The target is cysteine dioxygenase from leotiomyceta.

Target sequence: MNRFEELVVLLKDALGESSGLTSDDVDVDVLSDSMARYVSDDDEWSKYALADASRGYTRNLVDEGNGKSNLLVLVWTPGKGSPIHDHGNAHCLMKILRGNLTETRYDFPKDTQPQEMMVKSRTVHEENAVAYMADELGLHRVSNEGSDFAVSLHLYTPPNVAKGGCWIFNEKTGKRSHVPKCGYYSAYGRLLKE

Starting binder sequence: GIEELEERIKELKEELEVYFEINKKLWEEYDKTLAEALKSEDDEKWEELQKKAEEINDEQDVVYKIIQGLYAQIDELEEKLEKLKAQ

Computed backbone of the complex, before any changes:
Amino acid sequence: MNRFEELVVLLKDALGESSGLTSDDVDVDVLSDSMARYVSDDDEWSKYALADASRGYTRNLVDEGNGKSNLLVLVWTPGKGSPIHDHGNAHCLMKILRGNLTETRYDFPKDTQPQEMMVKSRTVHEENAVAYMADELGLHRVSNEGSDFAVSLHLYTPPNVAKGGCWIFNEKTGKRSHVPKCGYYSAYGRLLKE
Amino acid sequence: GIEELEERIKELKEELEVYFEINKKLWEEYDKTLAEALKSEDDEKWEELQKKAEEINDEQDVVYKIIQGLYAQIDELEEKLEKLKAQ
């Protein structure tokens, strides 16, 4: 079992078989520290990192944490990114496995009138960095502004997004739409679509 | 025997390709529906698009389970085949 697979087991064990029922039950610092201690080695996770340049990014399922989380490898196409989104009252930990990712943060829109969303902050996360996001910190989008594919490891816990989805936001108007659940590009290193 | 296992594995892989194509079409329709919903300014149209996205997602879940089941069957048969070839 390589060090990446040891990390997967460690994260699953930290969440337990019957714990993590709400976001208040999760010890984010333990999870973040565990992710930060892993030093990325492409050979260890590459079987999960399936790319598709026709998409902004791919979502590759690694583990479901006994139903208490979703652990994903995302592969980001150069010059593309995600929509602005929330996290469904769940913790999101993002570790950069390869390359750099730009995180742009926004406050939740508070006005019912259409209005362009204002950038709160912009951070370039380098390889091995761990970033934390949750709804009390606002909204964000992630983009790969580099010239090669970037790869990140995402831990979502508890799995509220899997059950109730999340919201995406139109940057020009602040209007939101619901995403019930995202499909996976692959699961456990195997394609689910072409 | 070996030939029977190889033929069954081939059949399962062909079935898997059918579901890959179904899943690809479901994802394309899902992405289009969500993009249209995000742009919608008509509440009734928005509700229709959201309902449609939920229905597509339900189908995606079914196809996901089918694909995982096919992989599990292939894995089982490939393990049996490897054991027979080692005798």
């Amino acid at each position: 079992m390589n060090r990446f697979e040891e990390l997967v087991v460690l994260l699953k064990d930290a969440l337990g078989e019957s714990s993590g029922l709400t976001s208040d039950d999760v010890d984010v610092d333990v999870l973040s520290d565990s992710m930060a201690r892993y030093v990325s080695d492409d050979d260890e996770w590459s079987k999960y990192a399936l790319a598709d340049a026709s998409r902004g990014y791919t979502r590759n399922l690694v583990d479901e944490g006994n139903g208490k989380s979703n652990l994903l490898v995302l592969v980001w196409t150069p010059g593309k990114g995600s929509p602005i989104h929330d996290h469904g009252n769940a913790h999101c930990l993002m570790k950069i496995l390869r390359g750099n990712l730009t995180e742009t943060r926004y406050d939740f829109p508070k006005d019912t009138q259409p209005q362009e969303m204002m950038v709160k902050s912009r951070t370039v996360h380098e390889e091995n960095a761990v970033a934390y996001m949750a709804d009390e910190l606002g909204l964000h989008r992630v983009s790969n502004e580099g010239s090669d594919f970037a790869v990140s490891l995402h831990l979502y816990t508890p799995p509220n997004v899997a059950k109730g989805g999340c919201w995406i936001f139109n940057e020009k108007t602040g209007k939101r739409s619901h995403v019930p659940k995202c499909g996976y590009y692959s699961a456990y290193g195997r394609l689910l679509k072409e | 025997g070996i030939e029977e296992l190889e033929e069954r594995i081939k059949e399962l892989k062909e079935e898997l390709e059918v579901y890959f194509e179904i899943n690809k079409k479901l994802w394309e329709e899902y992405d289009k529906t969500l993009a249209e919903a995000l742009k919608s300014e008509d509440d009734e149209k928005w509700e229709e698009l959201q309902k449609k996205a939920e229905e597509i997602n339900d189908e995606q879940d079914v196809v996901y389970k089918i694909i995982q089941g096919l992989y599990a069957q292939i894995d089982e048969l490939e393990e049996k085949l490897e054991k027979l070839k080692a005798q």

All structures and outcomes here are computed predictions, and none has been checked by experiment.

## Asn23Tyr

What does Asn23Tyr do in the binder's first helix?

Prediction: It is expected to impair binding. Asn23 hydrogen-bonds to the backbone of target Leu192 and rests against target Lys193. The variant cannot be placed reliably on the target, but a bulky ring plausibly fails to reproduce the small amide's bond.

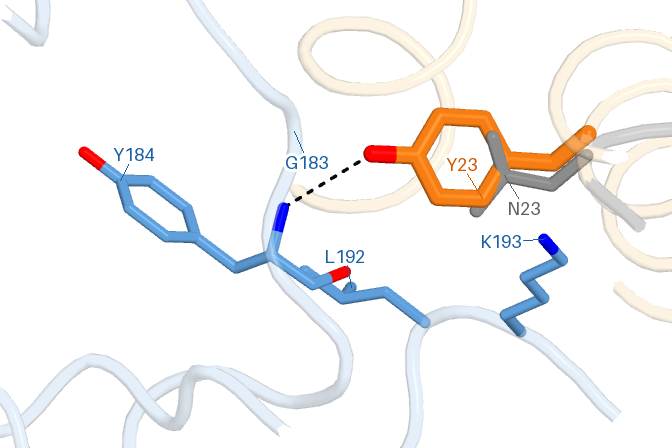
Asn23Tyr, with the old side chain in gray, the new one in orange, and target Gly183, Tyr184, Leu192 and Lys193 in blue. In every panel, a dashed line is a polar contact in that particular model; only those that persist from model to model count as bonds in the text.

## Glu41Asp

How does Glu41Asp, which shortens an acid in the binder's loop, fare?

Prediction: This variant is less likely to bind, by the model. Glu41 only grazes target Lys175, and aspartate keeps its charge. With no dependable structure for the variant, the cause is unclear.

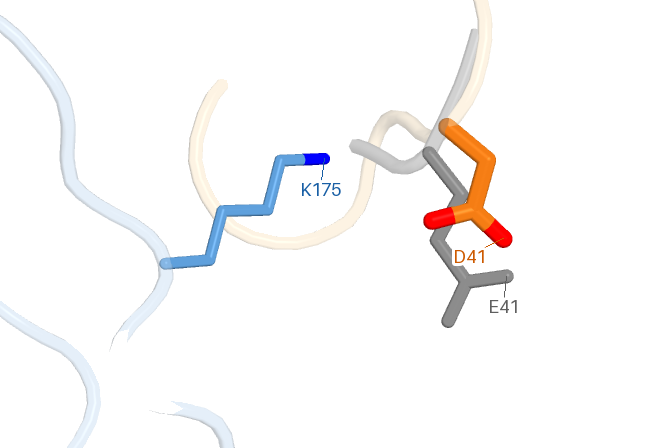
Glu41Asp beside target Lys175.

## Tyr30Val

What follows when Tyr30Val removes a ring from the first helix?

Prediction: The mutation is predicted to be tolerated, without benefit, so the parent sequence stays. Tyr30 lies against target Pro180 and hydrogen-bonds to the backbone of target Lys181. Valine makes no lasting contact, and binder Trp27 leaves target Arg55. The contacts do not explain why these losses cost so little.

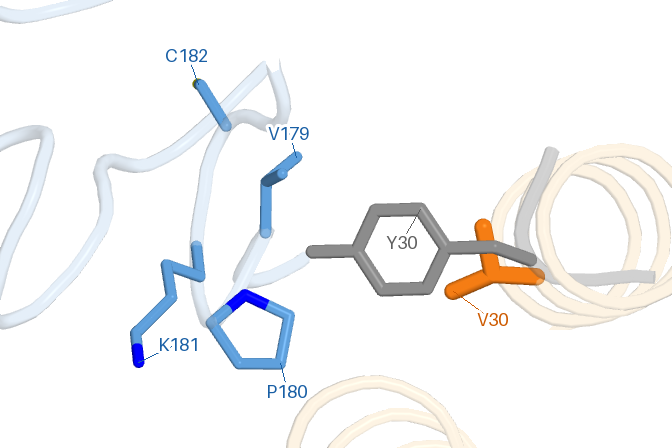
Tyr30Val with target Val179, Pro180, Lys181 and Cys182.

## Ala53Gly

Does Ala53Gly, in the second helix, make a difference?

Prediction: It underperforms in silico. Ala53 only brushes target Pro180, and the variant's placement is uncertain. Glycine's flexibility may destabilize this stretch of helix.

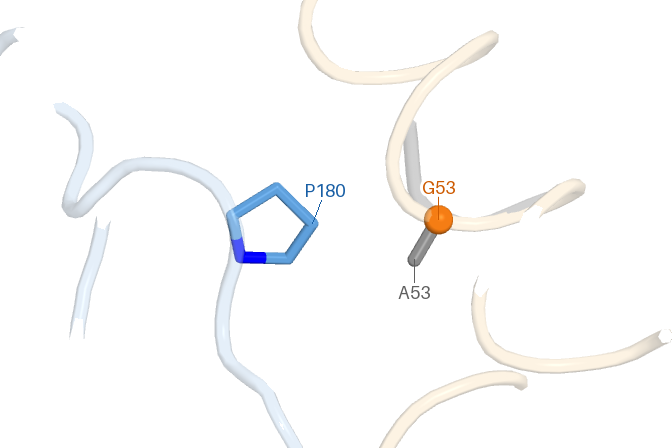
Ala53Gly near target Pro180.

## Glu41Trp

What if Glu41Trp puts a large aromatic group in the loop?

Prediction: Modelled binding is about the same, and the mutation is not kept. Tryptophan trades a glancing contact with target Lys175 for packing against target Pro114 and Thr173. The position apparently needs no negative charge, and the added packing brings no clear reward.

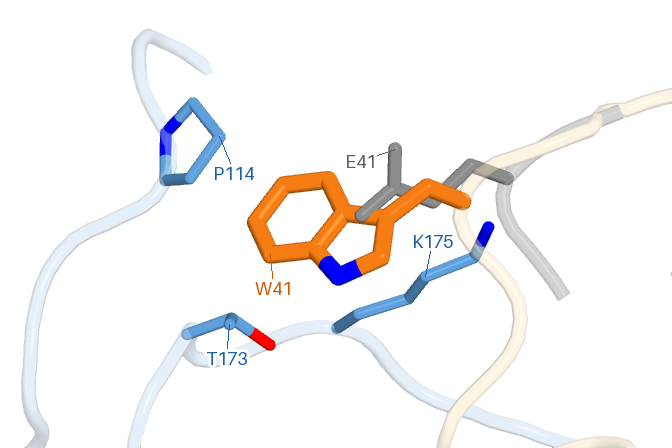
Glu41Trp with target Pro114, Thr173 and Lys175.

## Asp42Arg

How does the charge reversal Asp42Arg play out in the loop?

Prediction: It is predicted to be damaging. Asp42 has no consistent contact with the target, and the variant yields no trustworthy complex. The effect may be indirect, perhaps through the loop's shape or the binder's charge.

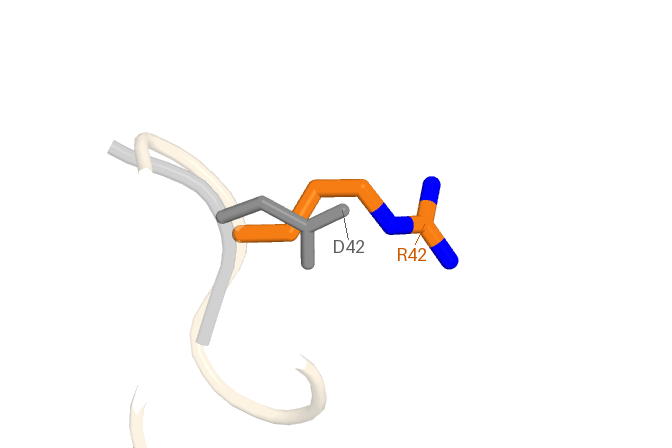
Asp42Arg, with no target residue near enough to be drawn.

## Lys24Gly

What comes of Lys24Gly, which removes a side chain from the first helix?

Prediction: It is predicted to strengthen binding greatly, and the variant becomes the parent sequence. Lys24 skims target Lys193 and Glu194, while glycine skims only Lys193. Nearby, binder Trp27 gains target Cys182 and leaves Arg55. Binder Asn57 and Tyr64 lose their packing against target Pro180 and Tyr184, respectively. Removing a positive charge near target Lys193, or making room for neighbors, may help, though the contacts alone do not explain so large a gain.

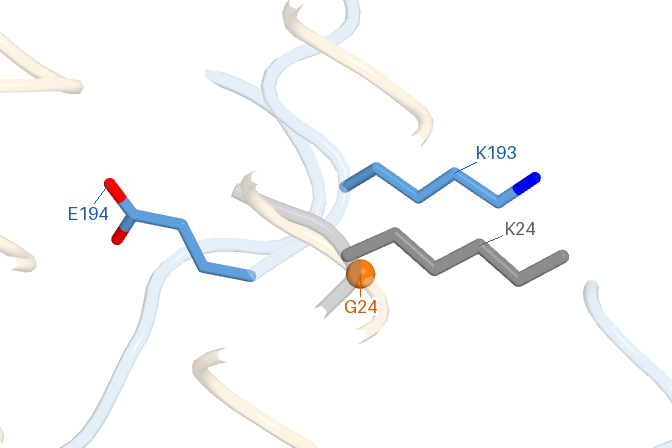
Lys24Gly beside target Lys193 and Glu194.

## Gln50Glu

What happens when Gln50Glu turns an amide into an acid in the second helix?

Prediction: The variant is far less likely to bind, by the model. Gln50 hydrogen-bonds to the backbone of target His178. Glutamate still bonds to His178 and packs against it, but the backbone bond is gone. Binder Leu38 also loses target Phe169, Asn170 and Arg176, while binder Trp27 and Tyr30 gain contacts. The amide, which unlike a carboxylate can donate a hydrogen bond, may keep this end of the binder seated.

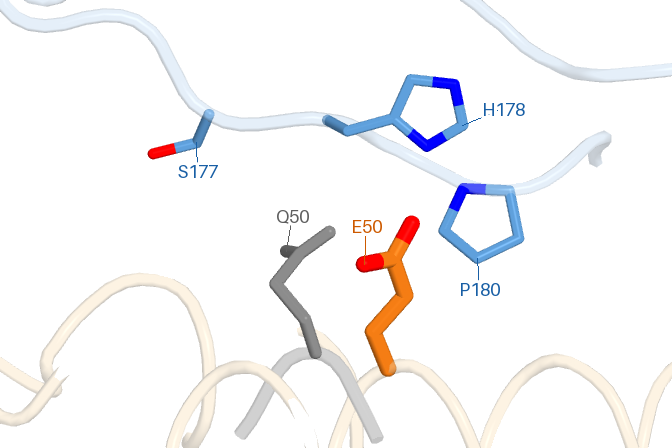
Gln50Glu with target Ser177, His178 and Pro180.

## Trp27Lys

How does Trp27Lys, exchanging a ring for a flexible, charged chain, affect the first helix's fit?

Prediction: It outperforms the parent sequence by a wide margin in silico and is carried forward with Lys24Gly. In the parent sequence, Trp27 lies against target Lys181, Cys182, Gly183 and Glu194. Lysine keeps Glu194 and reaches target Arg55, despite their like charges. A slimmer chain near the acidic Glu194 may suit this spot, although no salt bridge appears.

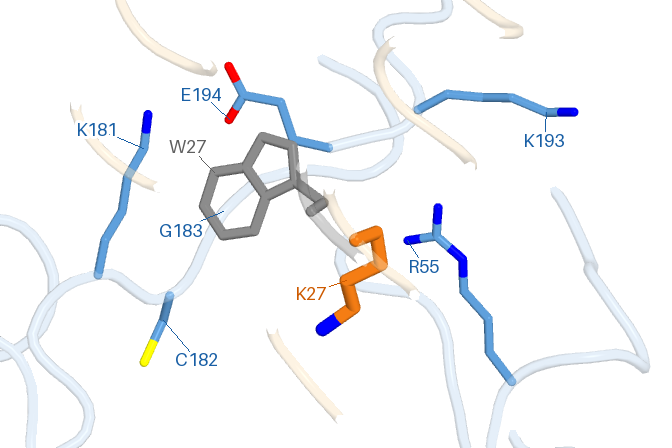
Trp27Lys among target Arg55, Lys181, Cys182, Gly183, Lys193 and Glu194.

## Leu34Ala

What is the effect of trimming a first-helix side chain with Leu34Ala?

Prediction: The mutation is neutral in silico and is not adopted. Leu34 packs against target Val179, whereas alanine just grazes target Ile168. Binder Trp46, Gln50 and Glu54 also lose packing, which suggests that this patch has some slack.

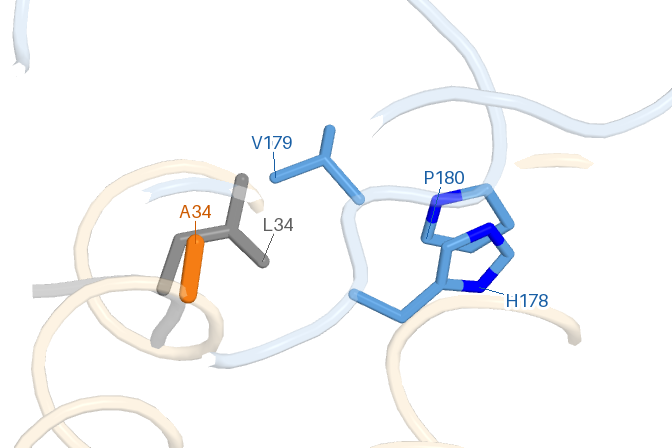
Leu34Ala with target His178, Val179 and Pro180.

## Glu54Phe

Does Glu54Phe, in the second helix, change the outlook?

Prediction: Binding is about as likely as before, by the model, so Glu54 stays. Either side chain rests on target Pro180, a contact that seems to need no charge. Elsewhere, gains and losses may cancel: binder Tyr30 gains packing against target Lys181, for example, while binder Leu38 loses its backbone hydrogen bond to target Asn170.

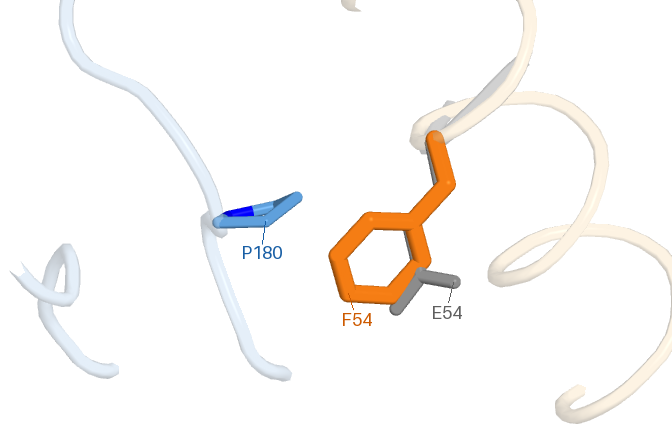
Glu54Phe beside target Pro180.

## Ala37Val

What does the added bulk of Ala37Val do late in the first helix?

Prediction: It is predicted to weaken binding. Alanine lightly touches target Ser177, and valine lightly touches target Asn170. A salt bridge forms between binder Asp43 and target Lys175, but binder Tyr30 loses its bond to the backbone of target Lys181, and binder Leu38 leaves target Phe169. The branched side chain may shift how the helix sits.

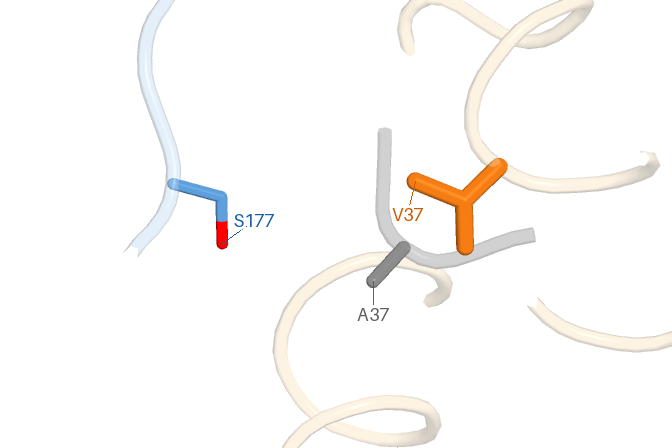
Ala37Val near target Ser177.

## Phe20Leu

How does Phe20Leu, earlier in the same helix, compare?

Prediction: The variant underperforms the parent sequence in silico. Phe20 lies against target Leu191, Leu192 and Lys193. Leucine keeps these and adds packing and a backbone-to-backbone hydrogen bond with target Glu194, but binder Lys27 gives up target Arg55 and Glu194 for Lys193. The broad ring may hold this target loop in a more favorable arrangement.

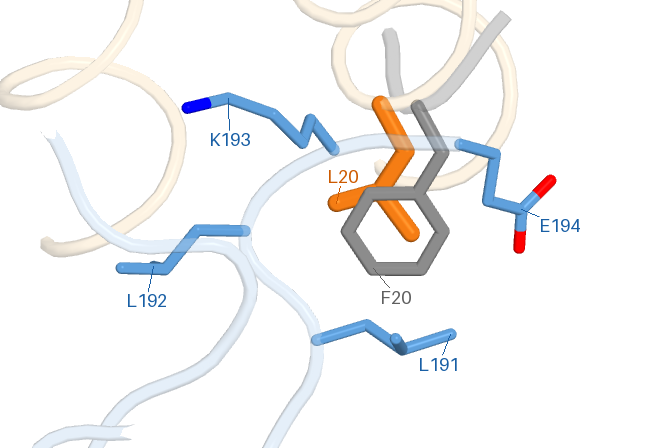
Phe20Leu with target Leu191, Leu192, Lys193 and Glu194.

## Tyr64Leu

What about Tyr64Leu in the second helix?

Prediction: It is predicted to be tolerated but no better, and the parent sequence stands. Both residues contact target Leu192, so a nonpolar side chain seems sufficient. Leucine also reaches target Glu194, a gain possibly offset by that acid now lying near binder Asp61.

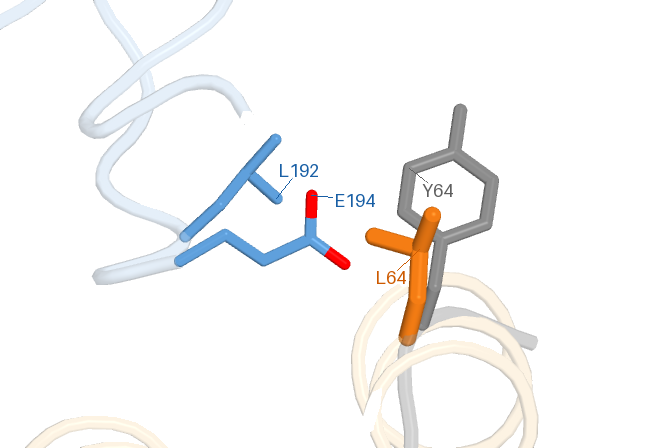
Tyr64Leu beside target Leu192 and Glu194.

## Gln60Ile

What results when Gln60Ile makes a second-helix position nonpolar?

Prediction: Computed binding hardly changes, and the mutation is left out. Glutamine only brushes target Lys181 and Glu194. Isoleucine packs against Glu194, but binder Leu38 loses its backbone hydrogen bond to target Asn170, perhaps an even trade.

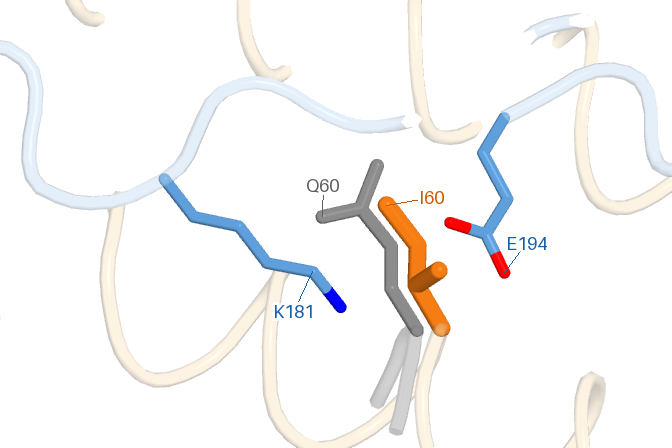
Gln60Ile with target Lys181 and Glu194.

## What does this target want from a binder?

The best design carries Lys24Gly and Trp27Lys and is predicted to bind far better than the start.

Final sequence: GIEELEERIKELKEELEVYFEINGKLKEEYDKTLAEALKSEDDEKWEELQKKAEEINDEQDVVYKIIQGLYAQIDELEEKLEKLKAQ

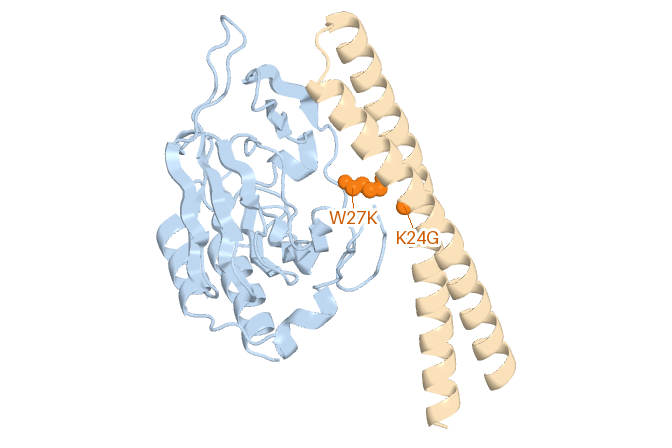
The final complex, with the target in pale blue, the binder in pale orange, and the changes Lys24Gly and Trp27Lys as orange spheres.

The predictions favor a binder that combines nonpolar packing with hydrogen bonds to the target's backbone. At the target loop from Arg190 to Glu194, they prefer an aromatic Phe20, a small amide at Asn23, glycine at position 24 and lysine over tryptophan at 27. Along the target's strands, binder Leu38 supplies broad packing, position 37 does better small, and a neutral Gln50 bonds to the backbone of target His178.

Binder Asp61 and Asp75 form salt bridges with target Lys181 and Arg190, while binder Trp46 and Tyr71 hydrogen-bond to target Ser177 and Leu191. Like Leu38, these are never varied, so their importance is inferred from the structure alone. Binder positions 30, 34, 54, 60 and 64 accept the substitutions tried.

The predictions argue against leucine at binder position 20, tyrosine at 23, valine at 37, aspartate at 41, arginine at 42, glycine at 53 and, above all, glutamate at 50.